Engineer: The target is a LURP-one-related/scramblase family protein from Carnobacterium: MSIGDKVHIYDHNEEEILSIEEKKIGFSPKYNIYQKGEKIAAVKQIKNLVAPDYEIEKVNWKIKGDVEEEDYEIKAGFNEIASFKKKWFSYGDSYVLDIKEEKDALLTLGIVIAIWGLQLD

The starting binder is a nanobody, numbered sequentially: DVQLQESGGGSVQAGGSLTLSCTASGLTRYIKHMGWYRQAPGKERELIATISRSGRAKYKDSVQGRFIITRDNTGDNTKSTVTLQMNRLKPEDTAVYYCNTKRGFLGGNTWGQGTRVTVSS

Structure prediction before any mutation:
């Protein structure tokens, strides 16, 4: 995926269930997350001296942890929504996205994809 | 769009040292992780060391303390070089060593051609 690209996710009937699209704004790079044409959230990157931070818009979820090292979680207040980790295995590494409740799965997937896109900028 | 050139292999007696080098060229600014895998005869390829863009290294337990991975991203991100300094080599380190680059969660992998290392008793 290059800068400015869109990611589209389809169900088994080839209907689009999610799209994640970069919004090119000079100060605040961000990705919008759409479900069936409706914007349901966005993720923006906030530059700072040490490392970028990431904010989720339109929902009150927070990203905690080390996004640069691909070891972070998504929380709503005290409740964990999901965690994303790069795990070491003897034959290689893999990524694990652990989503606590099914109802949060699509939005969480969109957020993780948006974060990945923002890291490519 | 990324090309890898590996060097530094060869034969050495047990207790010796070798340095492997891998230079990535092309669209290297998007490389998030670089690393080294190895494959001994009759065995599966295994991940032995990785290094993030920020320089954080991780190692397989059996090489921890003997191998040192470093990454040089100086310049304008048109070239990235990763090295693997291999010290106190043992016959069990005999393998073909492969350089690998990865663009993160959804990114693809690029593999080097492989560099043979032989450690004799």
């Amino acid at each position: 995926m290059s800068i400015g690209d869109k990611v589209h996710i389809y169900d088994h009937n080839e209907e689009e269930i999610l799209s994640i699209e970069e919004k090119k704004i000079g100060f605040s790079p961000k990705y919008n997350i759409y479900q069936k044409g409706e914007k349901i959230a966005a993720v923006k990157q906030i530059k700072n001296l040490v490392a970028p931070d990431y904010e989720i818009e339109k929902v009150n979820w927070k990203i905690k942890g080390d996004v640069e090292e691909e070891d972070y979680e998504i929380k709503a207040g005290f409740n964990e929504i999901a965690s994303f980790k790069k795990k070491w295995f003897s034959y290689g590494d893999s990524y694990v996205l652990d989503i606590k409740e099914e109802k949060d799965a699509l939005l969480t997937l969109g957020i993780v994809i948006a974060i990945w896109g923002l890291q490519l900028d | 769009d990324v090309q890898l050139q590996e060097s530094g292999g060869g034969s050495v007696q047990a207790g010796g040292s070798l340095t492997l080098s891998c230079t990535a060229s092309g669209l290297t600014r998007y490389i998030k992780h670089m690393g080294w895998y190895r494959q001994a005869p009759g065995k599966e390829r295994e991940l032995i060391a990785t290094i993030s863009r920020s320089g954080r290294a991780k190692y397989k337990d059996s090489v921890q303390g003997r191998f040192i991975i470093t990454r040089d991203n100086t310049g304008d991100n048109t070239k990235s070089t990763v090295t693997l300094q291999m010290n106190r080599l043992k016959p069990e380190d005999t393998a073909v060593y492969y350089c690998n680059t990865k663009r993160g969660f959804l990114g693809g992998n690029t593999w080097g051609q492989g560099t043979r290392v032989t450690v004799s008793s």

Where does it sit?

Analyst: Against a hydrophobic patch of the target's helix and strand residues, including F84, Y95, V112, I113 and W116, and nearby loops bearing acidic residues and W88. All structures and outcomes here are model predictions, untested by experiment.

Engineer: In which direction does a trial of Y30H, Y59H and N109R push predicted binding?

Analyst: Upward, so this becomes the parent. In CDR1, H30 still packs against target L120 and adds a hydrogen bond to its backbone. In CDR3, R109 takes over binder K102's salt bridge to target D93. Position 59 only grazes target W88 either way. No single edit can be credited.

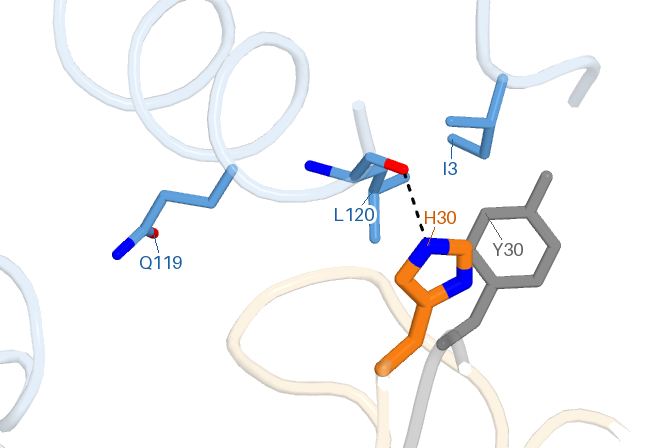
Y30H near target I3, Q119 and L120, with the old side chain gray, the new one orange and target residues blue. Dashes in these pictures mark polar contacts in a single prediction; a bond that most other predictions lack is treated as absent in the text.

Engineer: Is predicted binding stronger or weaker with R53G, in CDR2?

Analyst: Weaker. R53 has no steady contact, and glycine only brushes target E69, but binder F105 loses backbone hydrogen bonds to target E70 and Y95. Glycine's flexibility may unsettle the loops.

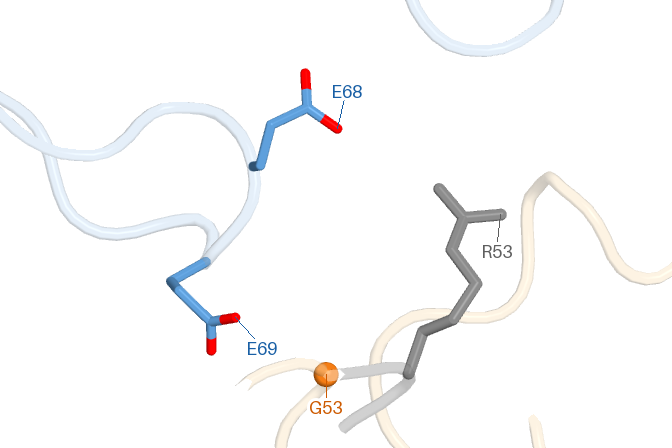
R53G near target E68 and E69.

Engineer: Would R53D, S54N and R103L together hurt binding?

Analyst: No, the predictions show no real effect, and the parent stays. D53 makes no steady contact, N54 preserves serine's hydrogen bond to target E69, and L103 keeps its backbone bond to target W116. Neither arginine seems essential in this combination.

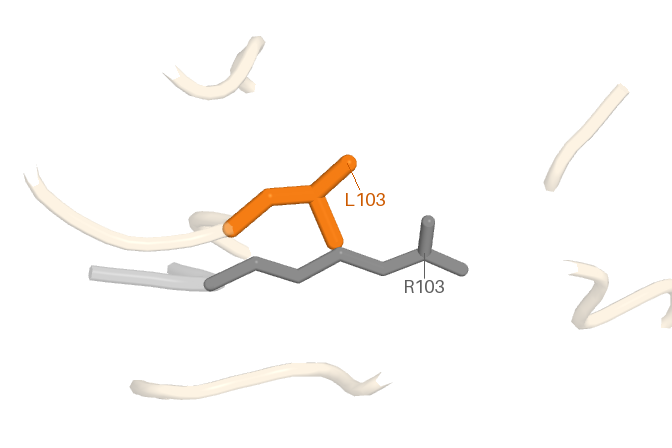
R103L, with no target residue close enough to draw.

Engineer: Which way does G107I, in CDR3, move predicted binding?

Analyst: Sharply downward. The glycine just grazes target W116, and isoleucine leaves no reliable pose. The loop may need glycine's small size or backbone freedom.

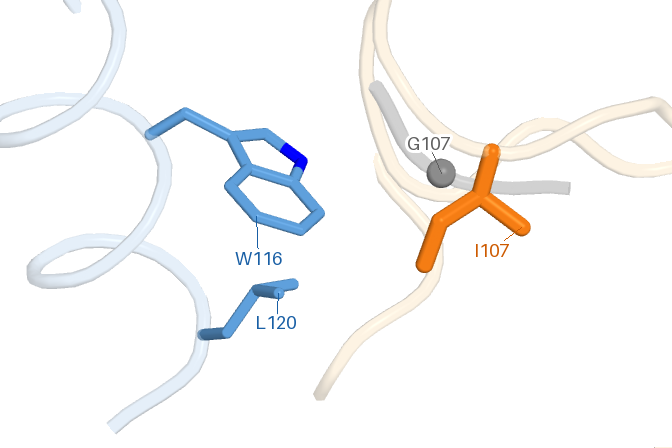
G107I near target W116 and L120.

Engineer: Stronger or weaker with R103V?

Analyst: Predicted weaker. The backbone bond to target W116 survives, but binder F105 loses its backbone bonds and binder R109 lies near the like charge of target K86. Since leucine is tolerated alongside other edits, valine's branching near the backbone may be the problem.

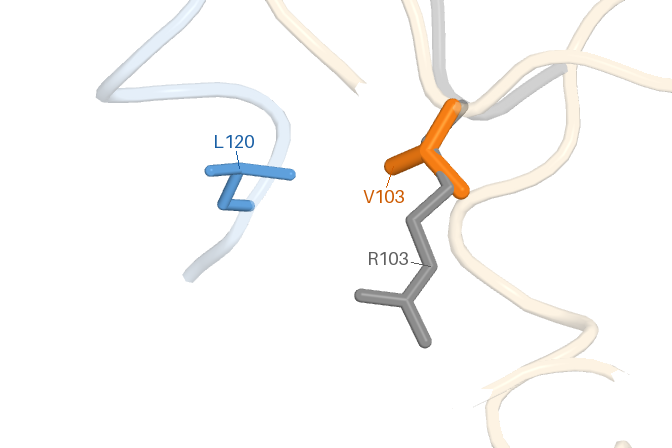
R103V near target L120.

Engineer: Would G104Y hurt?

Analyst: Yes, it's predicted to hurt badly. This CDR3 glycine lightly touches target E70, Y95 and W116, probably leaving no room for a ring. With tyrosine, no dependable pose emerges.

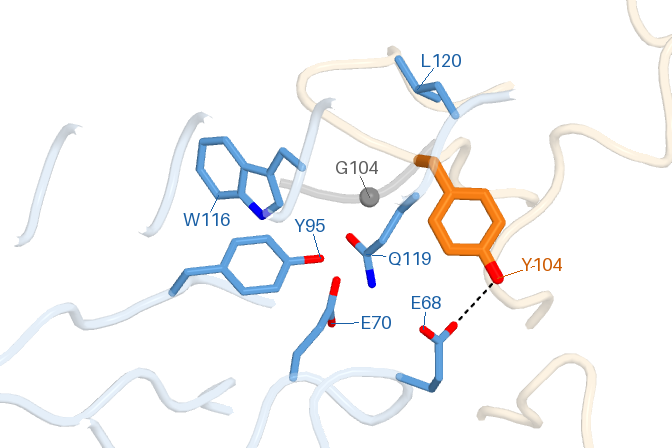
G104Y amid target E68, E70, Y95, W116, Q119 and L120.

Engineer: Where do H30Y, H59Y and K102R together take predicted binding?

Analyst: Downward. R102 gains a salt bridge to target D93 and packs against target Y95, but Y30 lacks histidine's bond to the target's L120 backbone, and binder T50 loses contact with target W88. The two reversions and the arginine can't be judged separately.

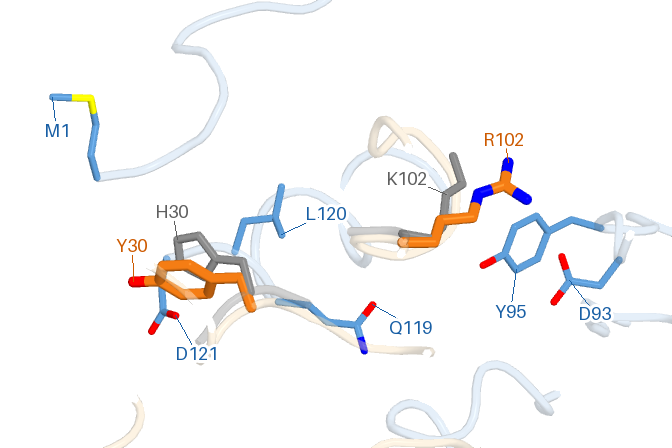
H30Y and K102R, with target residues including D93, Y95, Q119 and L120.

Engineer: Is the K32L variant stronger or weaker?

Analyst: Predicted stronger, making it the parent. This CDR1 position trades a salt bridge and hydrogen bond with target E68 for packing against target Q119. Binder R29 and R53 gain hydrogen bonds to the backbones of target L120 and Q119, respectively. An exposed salt bridge competes with water, so a snug fit against the helix may be worth more.

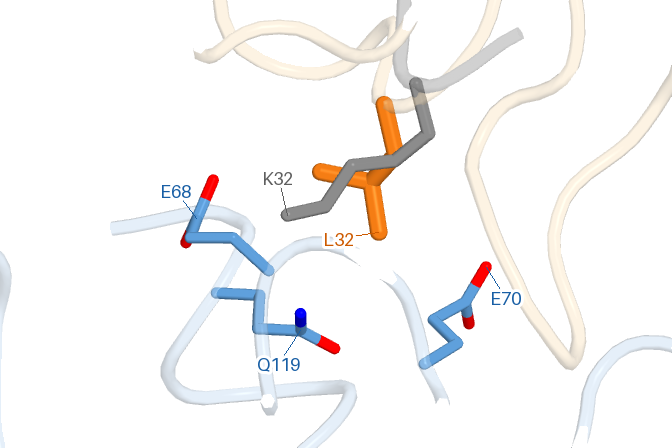
K32L near target E68, E70 and Q119.

Engineer: Would G107R hurt?

Analyst: Yes, severely, in the predictions. Where glycine skims target W116, arginine packs against target L120, but the pose shifts and binder H33 loses target E70 and K86. As with isoleucine, a large side chain seems not to fit.

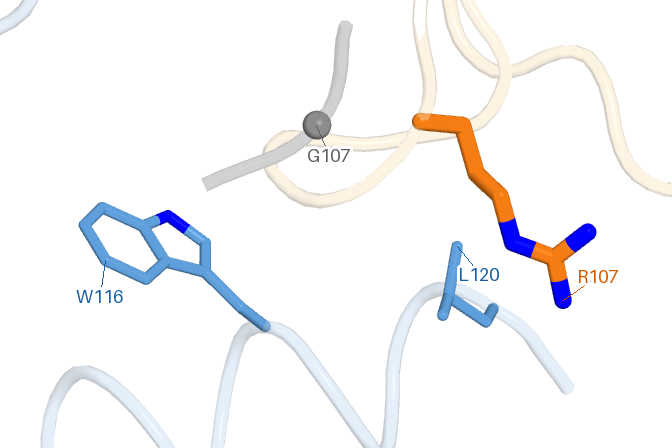
G107R near target W116 and L120.

Engineer: In which direction does L106G push predicted binding?

Analyst: Far downward. This CDR3 leucine covers target I113 and W116, and glycine yields no trustworthy pose. Burying that hydrophobic surface probably helps anchor the loop.

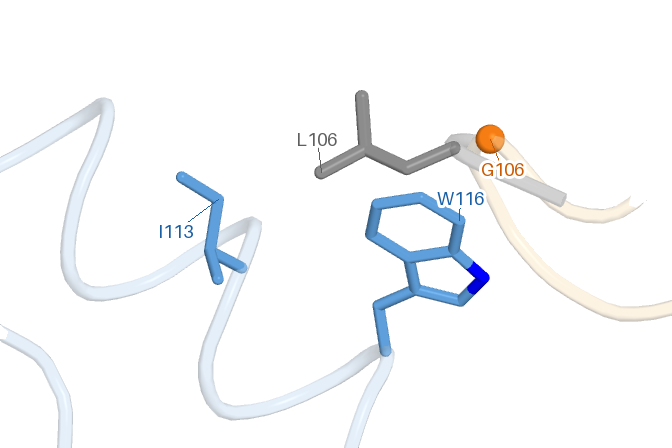
L106G near target I113 and W116.

Engineer: And H30I: stronger or weaker?

Analyst: Predicted weaker. Histidine packs against target L120 and bonds to its backbone, while isoleucine, with no polar group, only skims the area. Binder R29 and R53 lose their bonds there too.

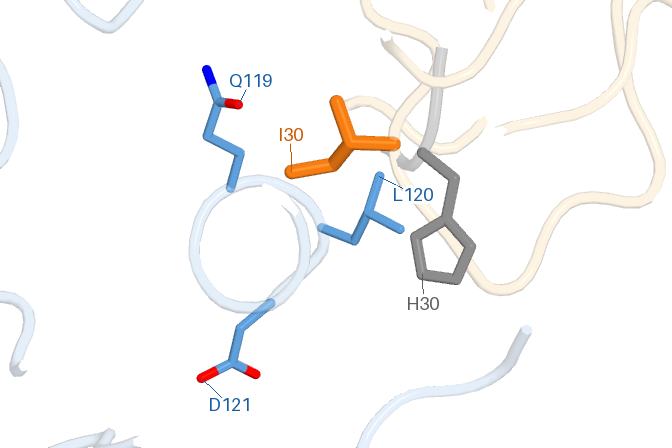
H30I near target Q119, L120 and D121.

Engineer: Would combining S54R, H59K and F105V hurt?

Analyst: Yes, a large loss is predicted, with no reliable pose. In the parent, S54 bonds to target E69, H59 grazes target W88, and F105 packs among target F84, Y95, V112 and W116. Shrinking F105 is a plausible cause, but this trial doesn't isolate it.

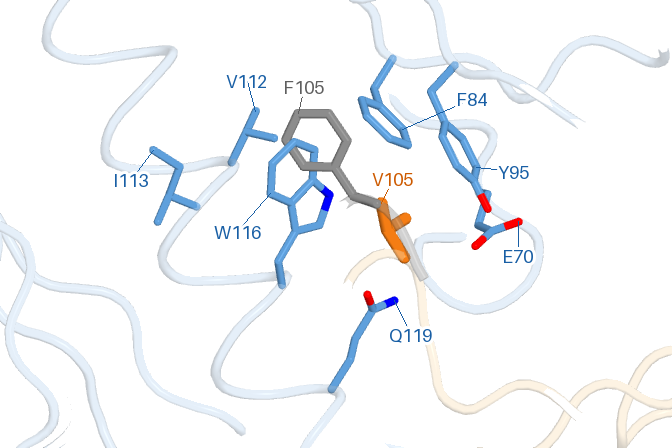
F105V amid target residues including F84, Y95, V112 and W116.

Engineer: Which way does F105M alone send predicted binding?

Analyst: Steeply downward, again without a dependable pose. Methionine is hydrophobic but flexible, and this largely aromatic pocket seems to prefer phenylalanine's flat, rigid ring.

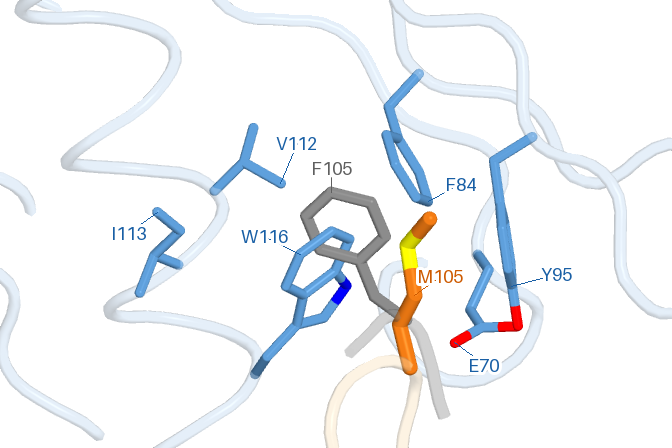
F105M amid target residues including F84, Y95, V112 and W116.

Engineer: Stronger or weaker with F105Y?

Analyst: Predicted much weaker. Tyrosine keeps the packing and hydrogen bonds to target Y72 and the backbones of target V112 and W116. However, phenylalanine's backbone bonds disappear, as do the bonds from binder R29 and R53. Accommodating the hydroxyl may displace the loop, so new hydrogen bonds needn't mean a better fit.

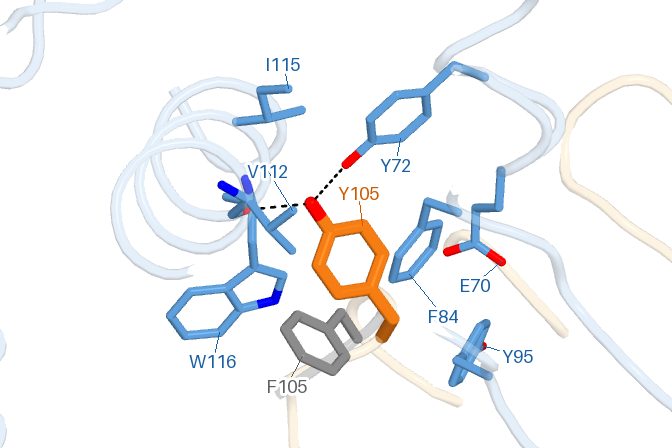
F105Y amid target residues including Y72, F84, Y95, V112 and W116.

Engineer: Would K102Y hurt?

Analyst: No, it's predicted to help, and it becomes the parent. Lysine scarcely reaches target Y95, whereas tyrosine hydrogen bonds to target E70 and Y95 and packs against target E70, K86 and W88. Binder H33 moves from target E70 and K86 to W88, and binder H30 loses its hydrogen bond. A ring with a polar tip seems suited to this mixed surface.

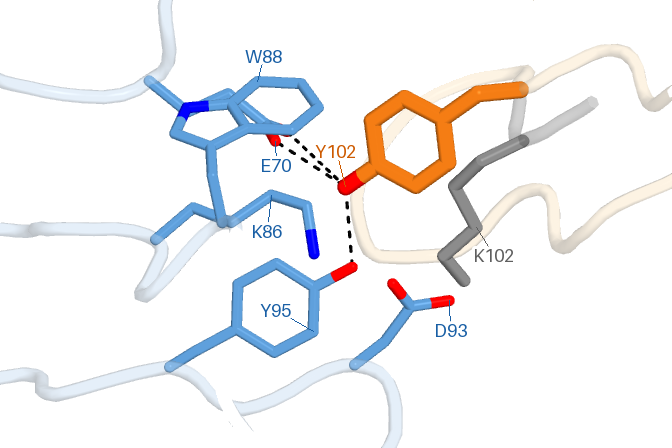
K102Y near target E70, K86, W88, D93 and Y95.

Engineer: Which design is best overall?

Analyst: That one, carrying Y30H, K32L, Y59H, K102Y and N109R. Its interface is confidently modelled, and it is predicted to bind far better than the start: DVQLQESGGGSVQAGGSLTLSCTASGLTRHILHMGWYRQAPGKERELIATISRSGRAKHKDSVQGRFIITRDNTGDNTKSTVTLQMNRLKPEDTAVYYCNTYRGFLGGRTWGQGTRVTVSS

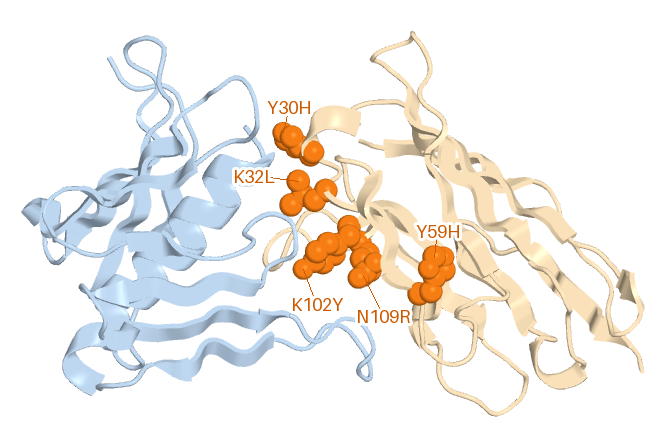
The final complex, with the target pale blue, the binder pale orange and side chains that differ from the start as orange spheres.

Engineer: What does this target want from a binder?

Analyst: The predictions favor a hydrophobic CDR3 anchor: F105 in the pocket and L106 over target I113 and W116, flanked by glycines at 104 and 107. Beside it, they favor tyrosine at binder position 102, with histidine at 30 and leucine at 32 against target Q119 and L120.

In the final model, binder R56 and K58 meet the target's acidic loop around E69, binder R109 pairs with target D93, and binder L47 and K58 pack against target W88 and F89, though these roles aren't tested singly.

The predictions argue against bulk at 104 or 107, stripping the side chain from 53 or 106, valine at 103, isoleucine at 30, and even conservative replacements for F105.